Side chains at the interface of a minibinder and Ribonuclease 3

Target, the RNase III domain of Ribonuclease 3 from Nitratidesulfovibrio vulgaris: VDELQKTIGHRFGDMELLLTAMTHSSWANEQAVPVEHNERLEFLGDAVLELCVSEELFRRFPSAREGDLTRMRSRLVSKPSLEGVARELRLDMSLRLGKGEESQGGRERGSLLSDALEAMLGAVFLDAG

Starting binder, 79 residues: SARAAFPRRARRALRKARANGGVVLDADASELLQIFADYVLSPEVDPGEEFSEEEQEVLAGILAMLLRFIINEAARRNQ

Modelled complex:
């Protein structure tokens, strides 16, 4: 996780946020004690991503109509794009997956990677905030 | 056509924008976003149309640039 912080340019004050963001429910469910997984952070991160990208488009294209801004945002913030970013950041190496999920190839599954990226953004937002 | 040229033009501009480390959205980043906007808003591109693998790779690169900026801005605001 130290390498991940360097790659994204944010050092967490609350490392539990980053660890939770990288925790798939399959891993959490295997623990003897309750452990939080990343689904709530993903929910928050989805909103953070939409807001922050919308803000940059709004600032950069002051003459664009709302429909144009929406089209631009939807093309940038897509599951294939999120997966691509997640792979570039090597989030696959930081994911905590349960044994069953791991054996089924979950570490390489795009949907889990894109979810983790959104969860990480939610974690950054809370930690910086 | 604008669509056919997009991946090549965008990759060139992305390379320039990344040369600054991706922390600051400067004039090179603005050029890249304009190339993207011109492409996406082009009459040649339907709202529901799927992108090629080459186009998707470029779009992911643009998003990565924006996210690095956003993350660094969050850290600066907390200062």

The site is mostly helical. Binder helix 2 lies against target R60, F61, M72 and L76, and the loop after it offers backbone hydrogen bonds to target R71 and R75. Binder helix 3 crosses a largely nonpolar surface that includes target V85, L121 and V124, while helix 1 contributes a salt bridge to target E88.

All structures and binding effects here are computed predictions, with none measured. Each variant is made from and compared with the working design, the best so far, and its mutations carry forward only if it ranks higher.

1. A60->L/R77->H probably makes no difference to binding. At binder position 60, alanine touches target S81 and G84, whereas leucine keeps only G84. Histidine at 77 gives up the salt bridge to target E55. Gains elsewhere, including a salt bridge from binder D26 to target R60, may offset the losses. The starting sequence remains the working design.

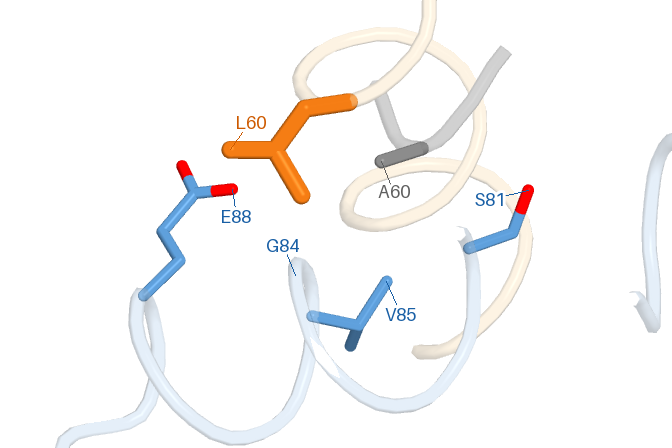
A60->L beside target S81, G84 and V85, with the old side chain in gray, the new one in orange and target residues in blue. Each close-up shows one of several predicted models, with close polar atoms joined by dashes; the text goes by what most predictions agree on, which may be fewer bonds.

2. For L33->F/F36->E/S42->W/I71->F, predicted affinity declines steeply. The variant cannot be placed reliably on the target, so only the old contacts offer clues. Binder F36 lies against target M72, R75 and L76, and binder I71 against target H10, L121 and V124. A charge in the first patch or a bulky ring in the second could be costly, but neither is tested alone.

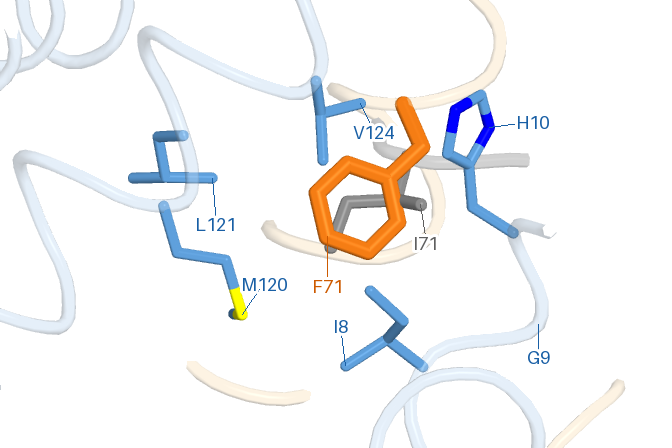
I71->F with target H10, L121 and V124.

3. Introduced into the binder, Q34->F/L41->R lowers the expected affinity. Binder L41 spans target D68, R71 and M72; arginine forms a salt bridge with D68 but leaves the other two. The backbone hydrogen bonds from binder V40 and V45 to target R71 also disappear. The new ion pair and the contact of binder F34 with target F61 apparently cannot repay these losses.

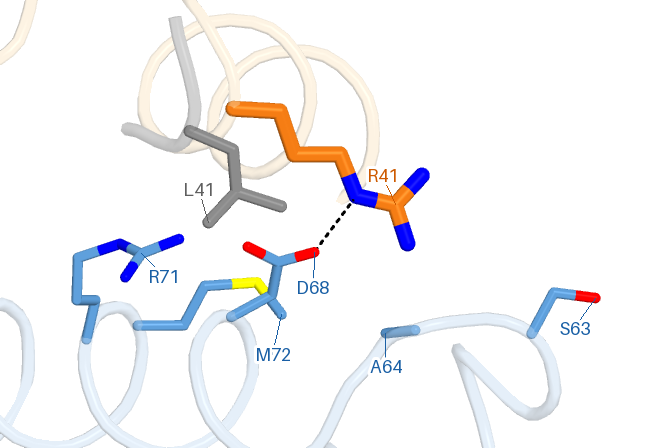
L41->R with target D68, R71 and M72.

4. Against the target, Q34->S/V40->D/A60->Y/N78->R is predicted to perform far worse than the working design. Aspartate at binder position 40 replaces valine's packing against target R71 and R75 with salt bridges, while binder V45 and D46 lose their backbone hydrogen bonds to those arginines. A carboxylate must shed water to enter an interface, and ion pairs may not cover that cost here. The larger side chains at binder positions 60 and 78 could also contribute.

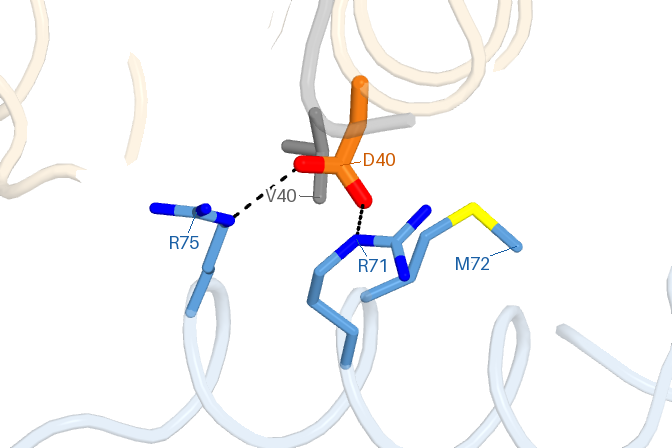
V40->D with target R71, M72 and R75.

5. L33->K/L41->Q/V45->L/G48->A probably impairs binding severely. No trustworthy arrangement of the complex emerges. In the working design, binder L33 rests against target R60 and F61, and binder L41 reaches target M72. Making both leucines polar plausibly weakens the nonpolar face of helix 2, and the lysine may also be repelled by target R60.

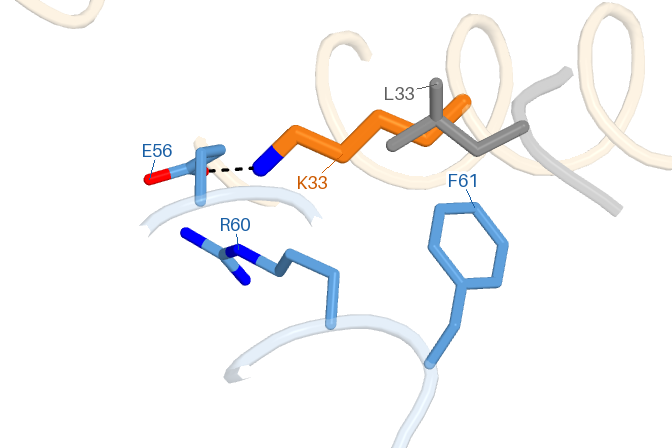
L33->K with target E56, R60 and F61.

6. With L33->F/F36->L/V45->R/D46->A, computed affinity stays about level with the working design. Binder F33 adds target E56 and L57 to leucine's contacts, whereas the smaller L36 retains only target L76. The binder loop loses backbone hydrogen bonds to target R71 and R75. Either wider packing at 33 compensates, or these loop bonds are worth little. The mutations are not kept.

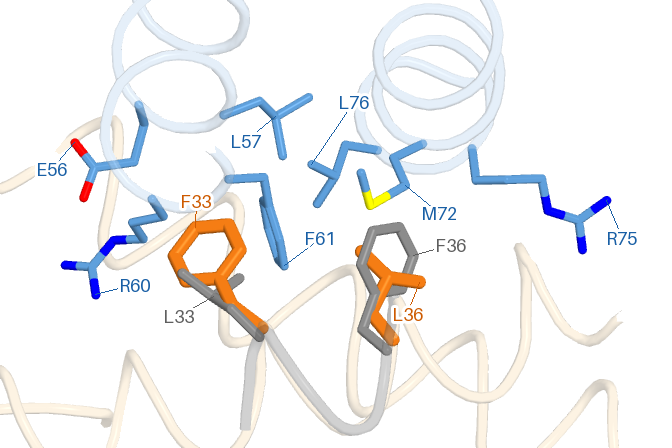
L33->F/F36->L with target L57, R60, F61, M72 and L76.

7. Introducing V40->I/A64->L gives a greatly improved predicted affinity. Binder I40 keeps valine's backbone hydrogen bond to target R71 and its packing with M72 and R75. Binder L64 touches target V85, as alanine does, and extends to E88. Elsewhere, binder D26 gains salt bridges to target R59 and R60. Added nonpolar surface and these ion pairs may both help, though the mutations cannot be credited separately. This becomes the working design.

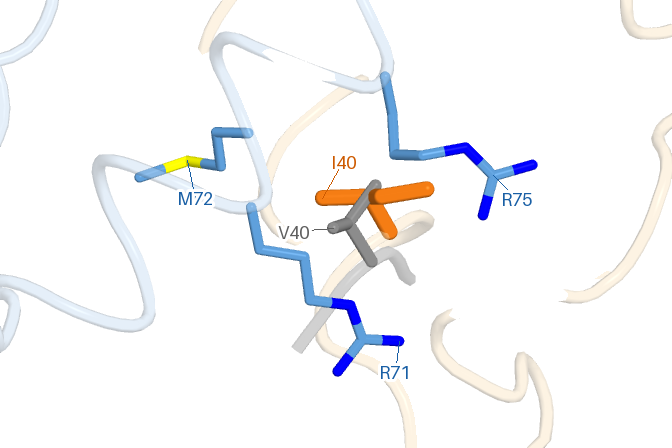
V40->I with target R71, M72 and R75.

8. The R18->I/L64->V/I70->V/N78->I variant is modelled to bind far worse than the working design. The binder loses the salt bridge from R18 to target E88 and the hydrogen bond from N78 to the backbone of target A128. Valine at 64 no longer reaches target E88, while valine at 70 still meets target C52 and E56. The decline may reflect several losses adding up.

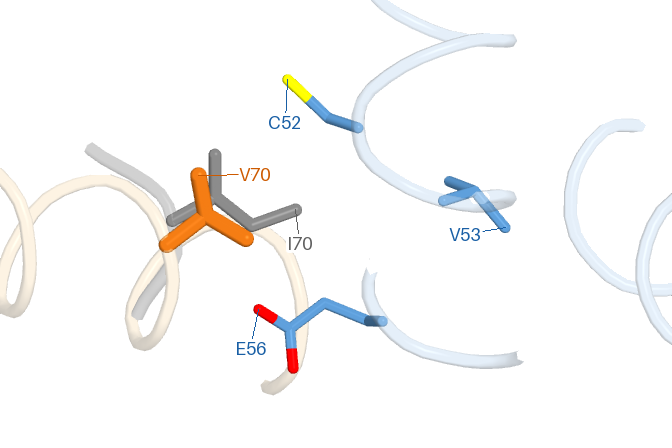
I70->V with target C52, V53 and E56.

9. S30->Q/L33->W/P47->W/F51->W is expected to impair binding. Binder W33 reaches beyond target L57 and F61 to R60 and L76 and hydrogen bonds to E56, while the other tryptophans find no new partners. Hydrogen bonds from binder D26, V45 and Q56 are lost. The large rings may shift the binder enough to disturb its fit elsewhere, so a side chain that touches more need not be an advantage.

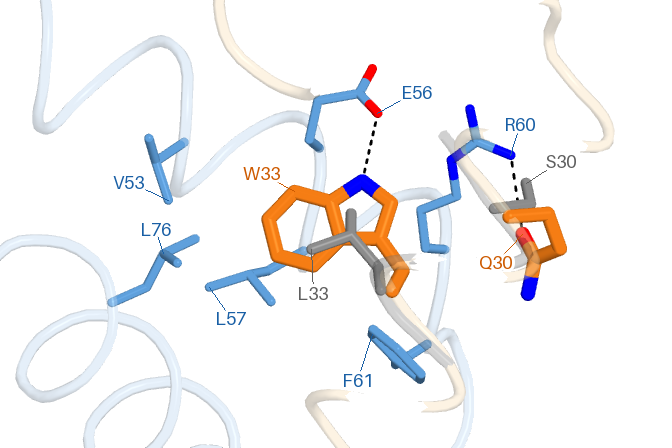
L33->W/S30->Q with target E56, L57, R60 and F61.

10. For A29->V/L64->A/L67->I/A75->S, predicted affinity improves on the working design. Binder V29 settles against target R60, which alanine only grazes, and binder S75 gains a hydrogen bond to target H10. Isoleucine at 67 meets target L49 and V85 in place of L121. Together these changes seem to outweigh any cost of returning to alanine at 64, which gives up contact with target E88. All four mutations carry forward.

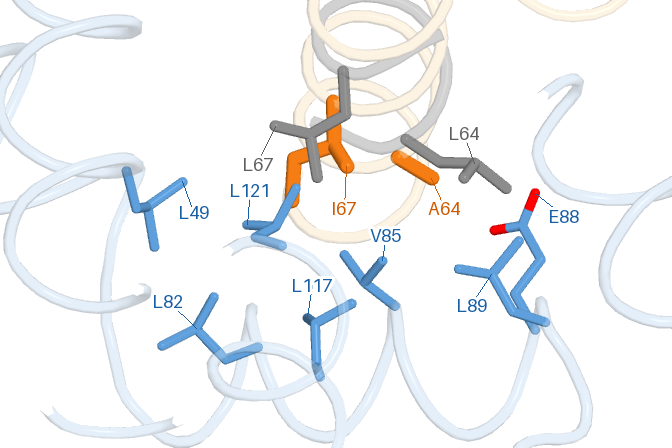
L67->I/L64->A with target L49, V85, E88 and L121.

11. Placed in the binder, F51->P/Q56->T/F69->Y/A74->R leaves the modelled affinity about the same. Binder P51 and Y69 keep their predecessors' contacts with target R75 and E56, respectively. Threonine at 56 loses a hydrogen bond to target S81, while arginine at 74 adds contact with target A128. These exchanges appear small or balanced, and the working design stands.

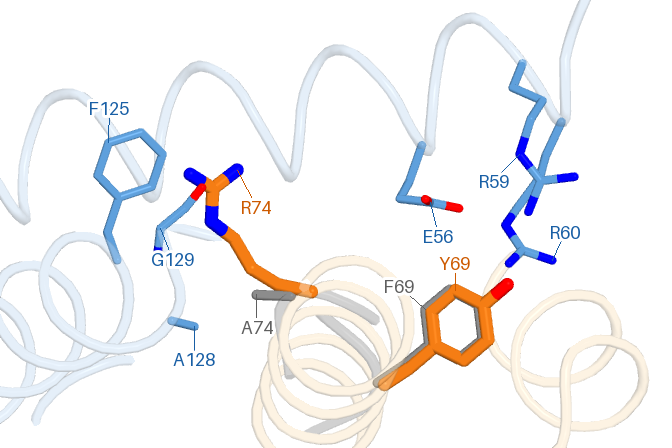
A74->R/F69->Y with target E56, F125 and A128.

12. Against the target, S30->A/L33->F/F36->A/F69->Y is predicted to do worse than the working design. Alanine at binder position 36 leaves target M72 and R75 and scarcely reaches L76. Alanine at 30 loses the hydrogen bond to target R60, and binder Y69 only brushes the surface. Since F33 and Y69 each appear in a neutral variant, the two truncations are the likelier causes.

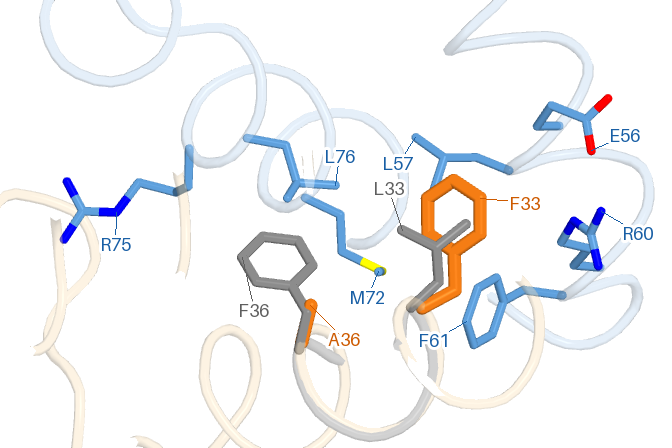
L33->F/F36->A with target F61, M72, R75 and L76.

13. F36->L/I40->K/L66->V/N78->S probably weakens binding. Lysine at binder position 40 brings a positive charge close to target R75 and loses both the contact with target M72 and the backbone hydrogen bond to R71. Valine at 66 largely withdraws from target V53 and E56. Leucine at 36 is tolerated in variant 6, which points toward repulsion at 40 or lost packing at 66.

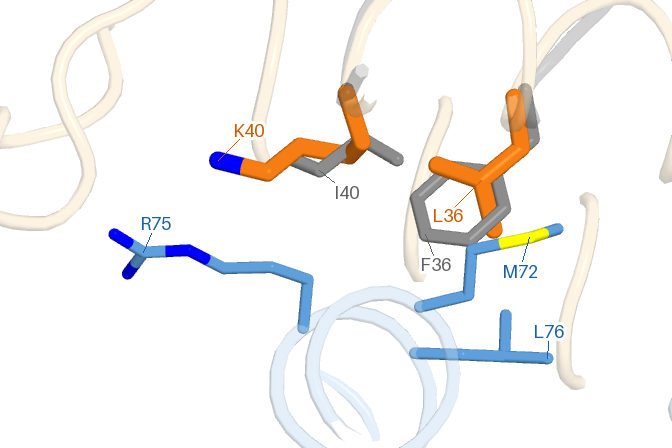
I40->K/F36->L with target M72, R75 and L76.

14. With I40->M/P47->D/I62->W/S75->H, computed affinity falls far below that of the working design. Binder M40 and H75 keep the existing contacts, and D47 adds a salt bridge to target R71. The clearest loss is at binder position 62, where isoleucine rests on target L76 and tryptophan finds no stable partner. The ring may not fit, although the contacts do not fully explain so large a drop.

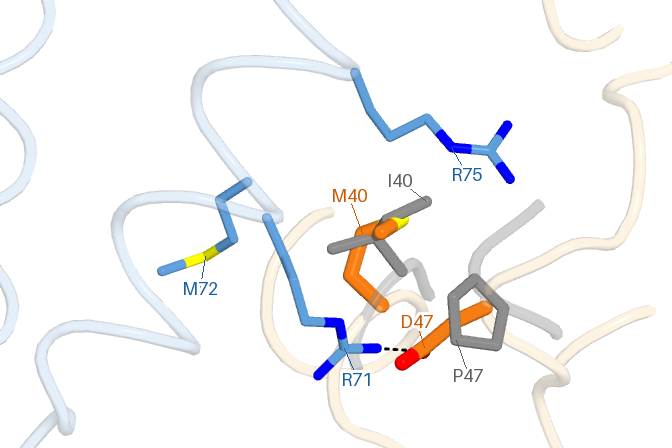
I40->M/P47->D with target R71, M72 and R75.

15. Introduced into the binder, I40->V/F51->P/R68->L/N72->Q raises the predicted affinity. Binder R68 only skims target T7, whereas leucine lies against the nonpolar target residues I8 and L89. Binder V40 and P51 preserve the earlier contacts, and Q72 loses a hydrogen bond to the backbone of target I8. The new hydrophobic patch is a plausible source of the gain, perhaps helped by a hydrogen bond from binder Y39 to target R75. This becomes the working design.

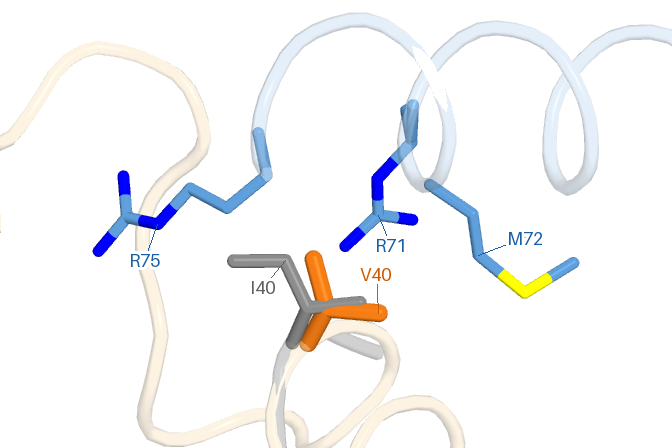
I40->V with target R71, M72 and R75.

16. The D26->E/F36->Y/E50->P/Q56->I variant is expected to bind on par with the working design. Binder Y36 adds hydrogen bonds to the backbone of target M72 and L76. In exchange, binder E26 keeps only the salt bridge to target R60, and I56 loses the hydrogen bond to target S81. Gains and losses may cancel, and the mutations are not kept.

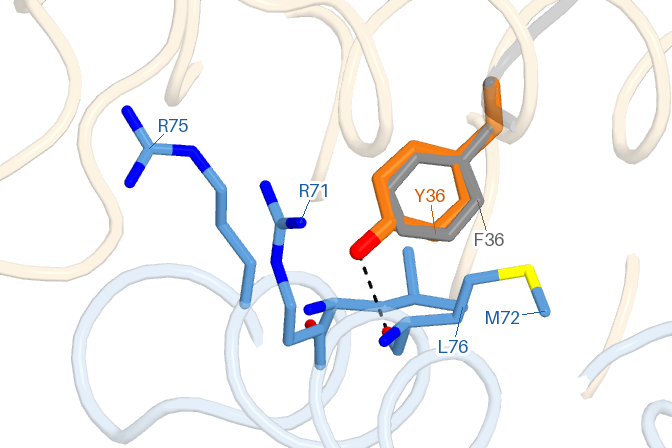
F36->Y with target M72, R75 and L76.

The best design overall is variant 15: SARAAFPRRARRALRKARANGGVVLDADVSELLQIFADYVLSPEVDPGEEPSEEEQEVLAGILAMLILFIIQEASRRNQ

It differs from the start by A29->V/F51->P/L67->I/R68->L/N72->Q/A75->S and is predicted to bind far better, with a confidently modelled interface. Both mutations of variant 7 have reverted, so neither appears essential once the others are present.

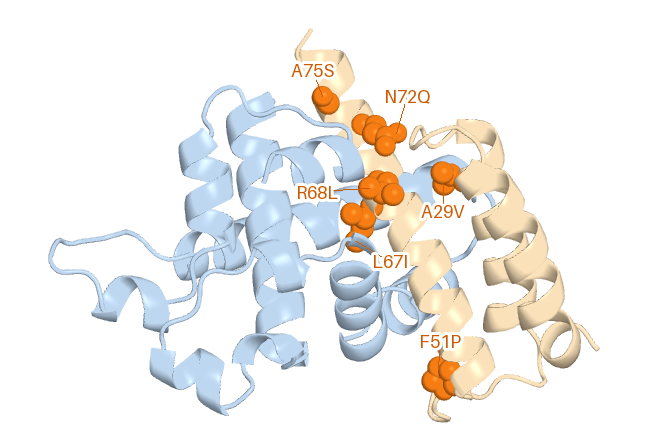
The whole final complex, with the target in pale blue, the binder in pale orange and side chains that differ from the start as orange spheres.

The predictions favor a binder with two nonpolar helical faces bordered by polar contacts, though every preference is inferred from mutations made in groups. On binder helix 2, L33, F36, V40 and L41 cover target L57, F61, M72 and L76. Position 33 accepts leucine or phenylalanine, 36 suits an aromatic ring or possibly leucine, and 40 suits valine or isoleucine. On binder helix 3, the favored side chains are aliphatic: I62 and L63 at target L76, L66 and I70 at target V53, I67 at target L49 and V85, and L68 and I71 around target I8.

At the edges, the best-ranked design surrounds target R60 with binder D26, V29 and S30, pairs binder R18 with target E88, and offers binder S75 to target H10. The binder loop tolerates more change, including proline at 51. The predictions disfavor variants that put a charge at binder positions 33, 36, 40 or 41, even where a salt bridge forms, as well as those that cut 36 back to alanine or place tryptophan at 33 or 62.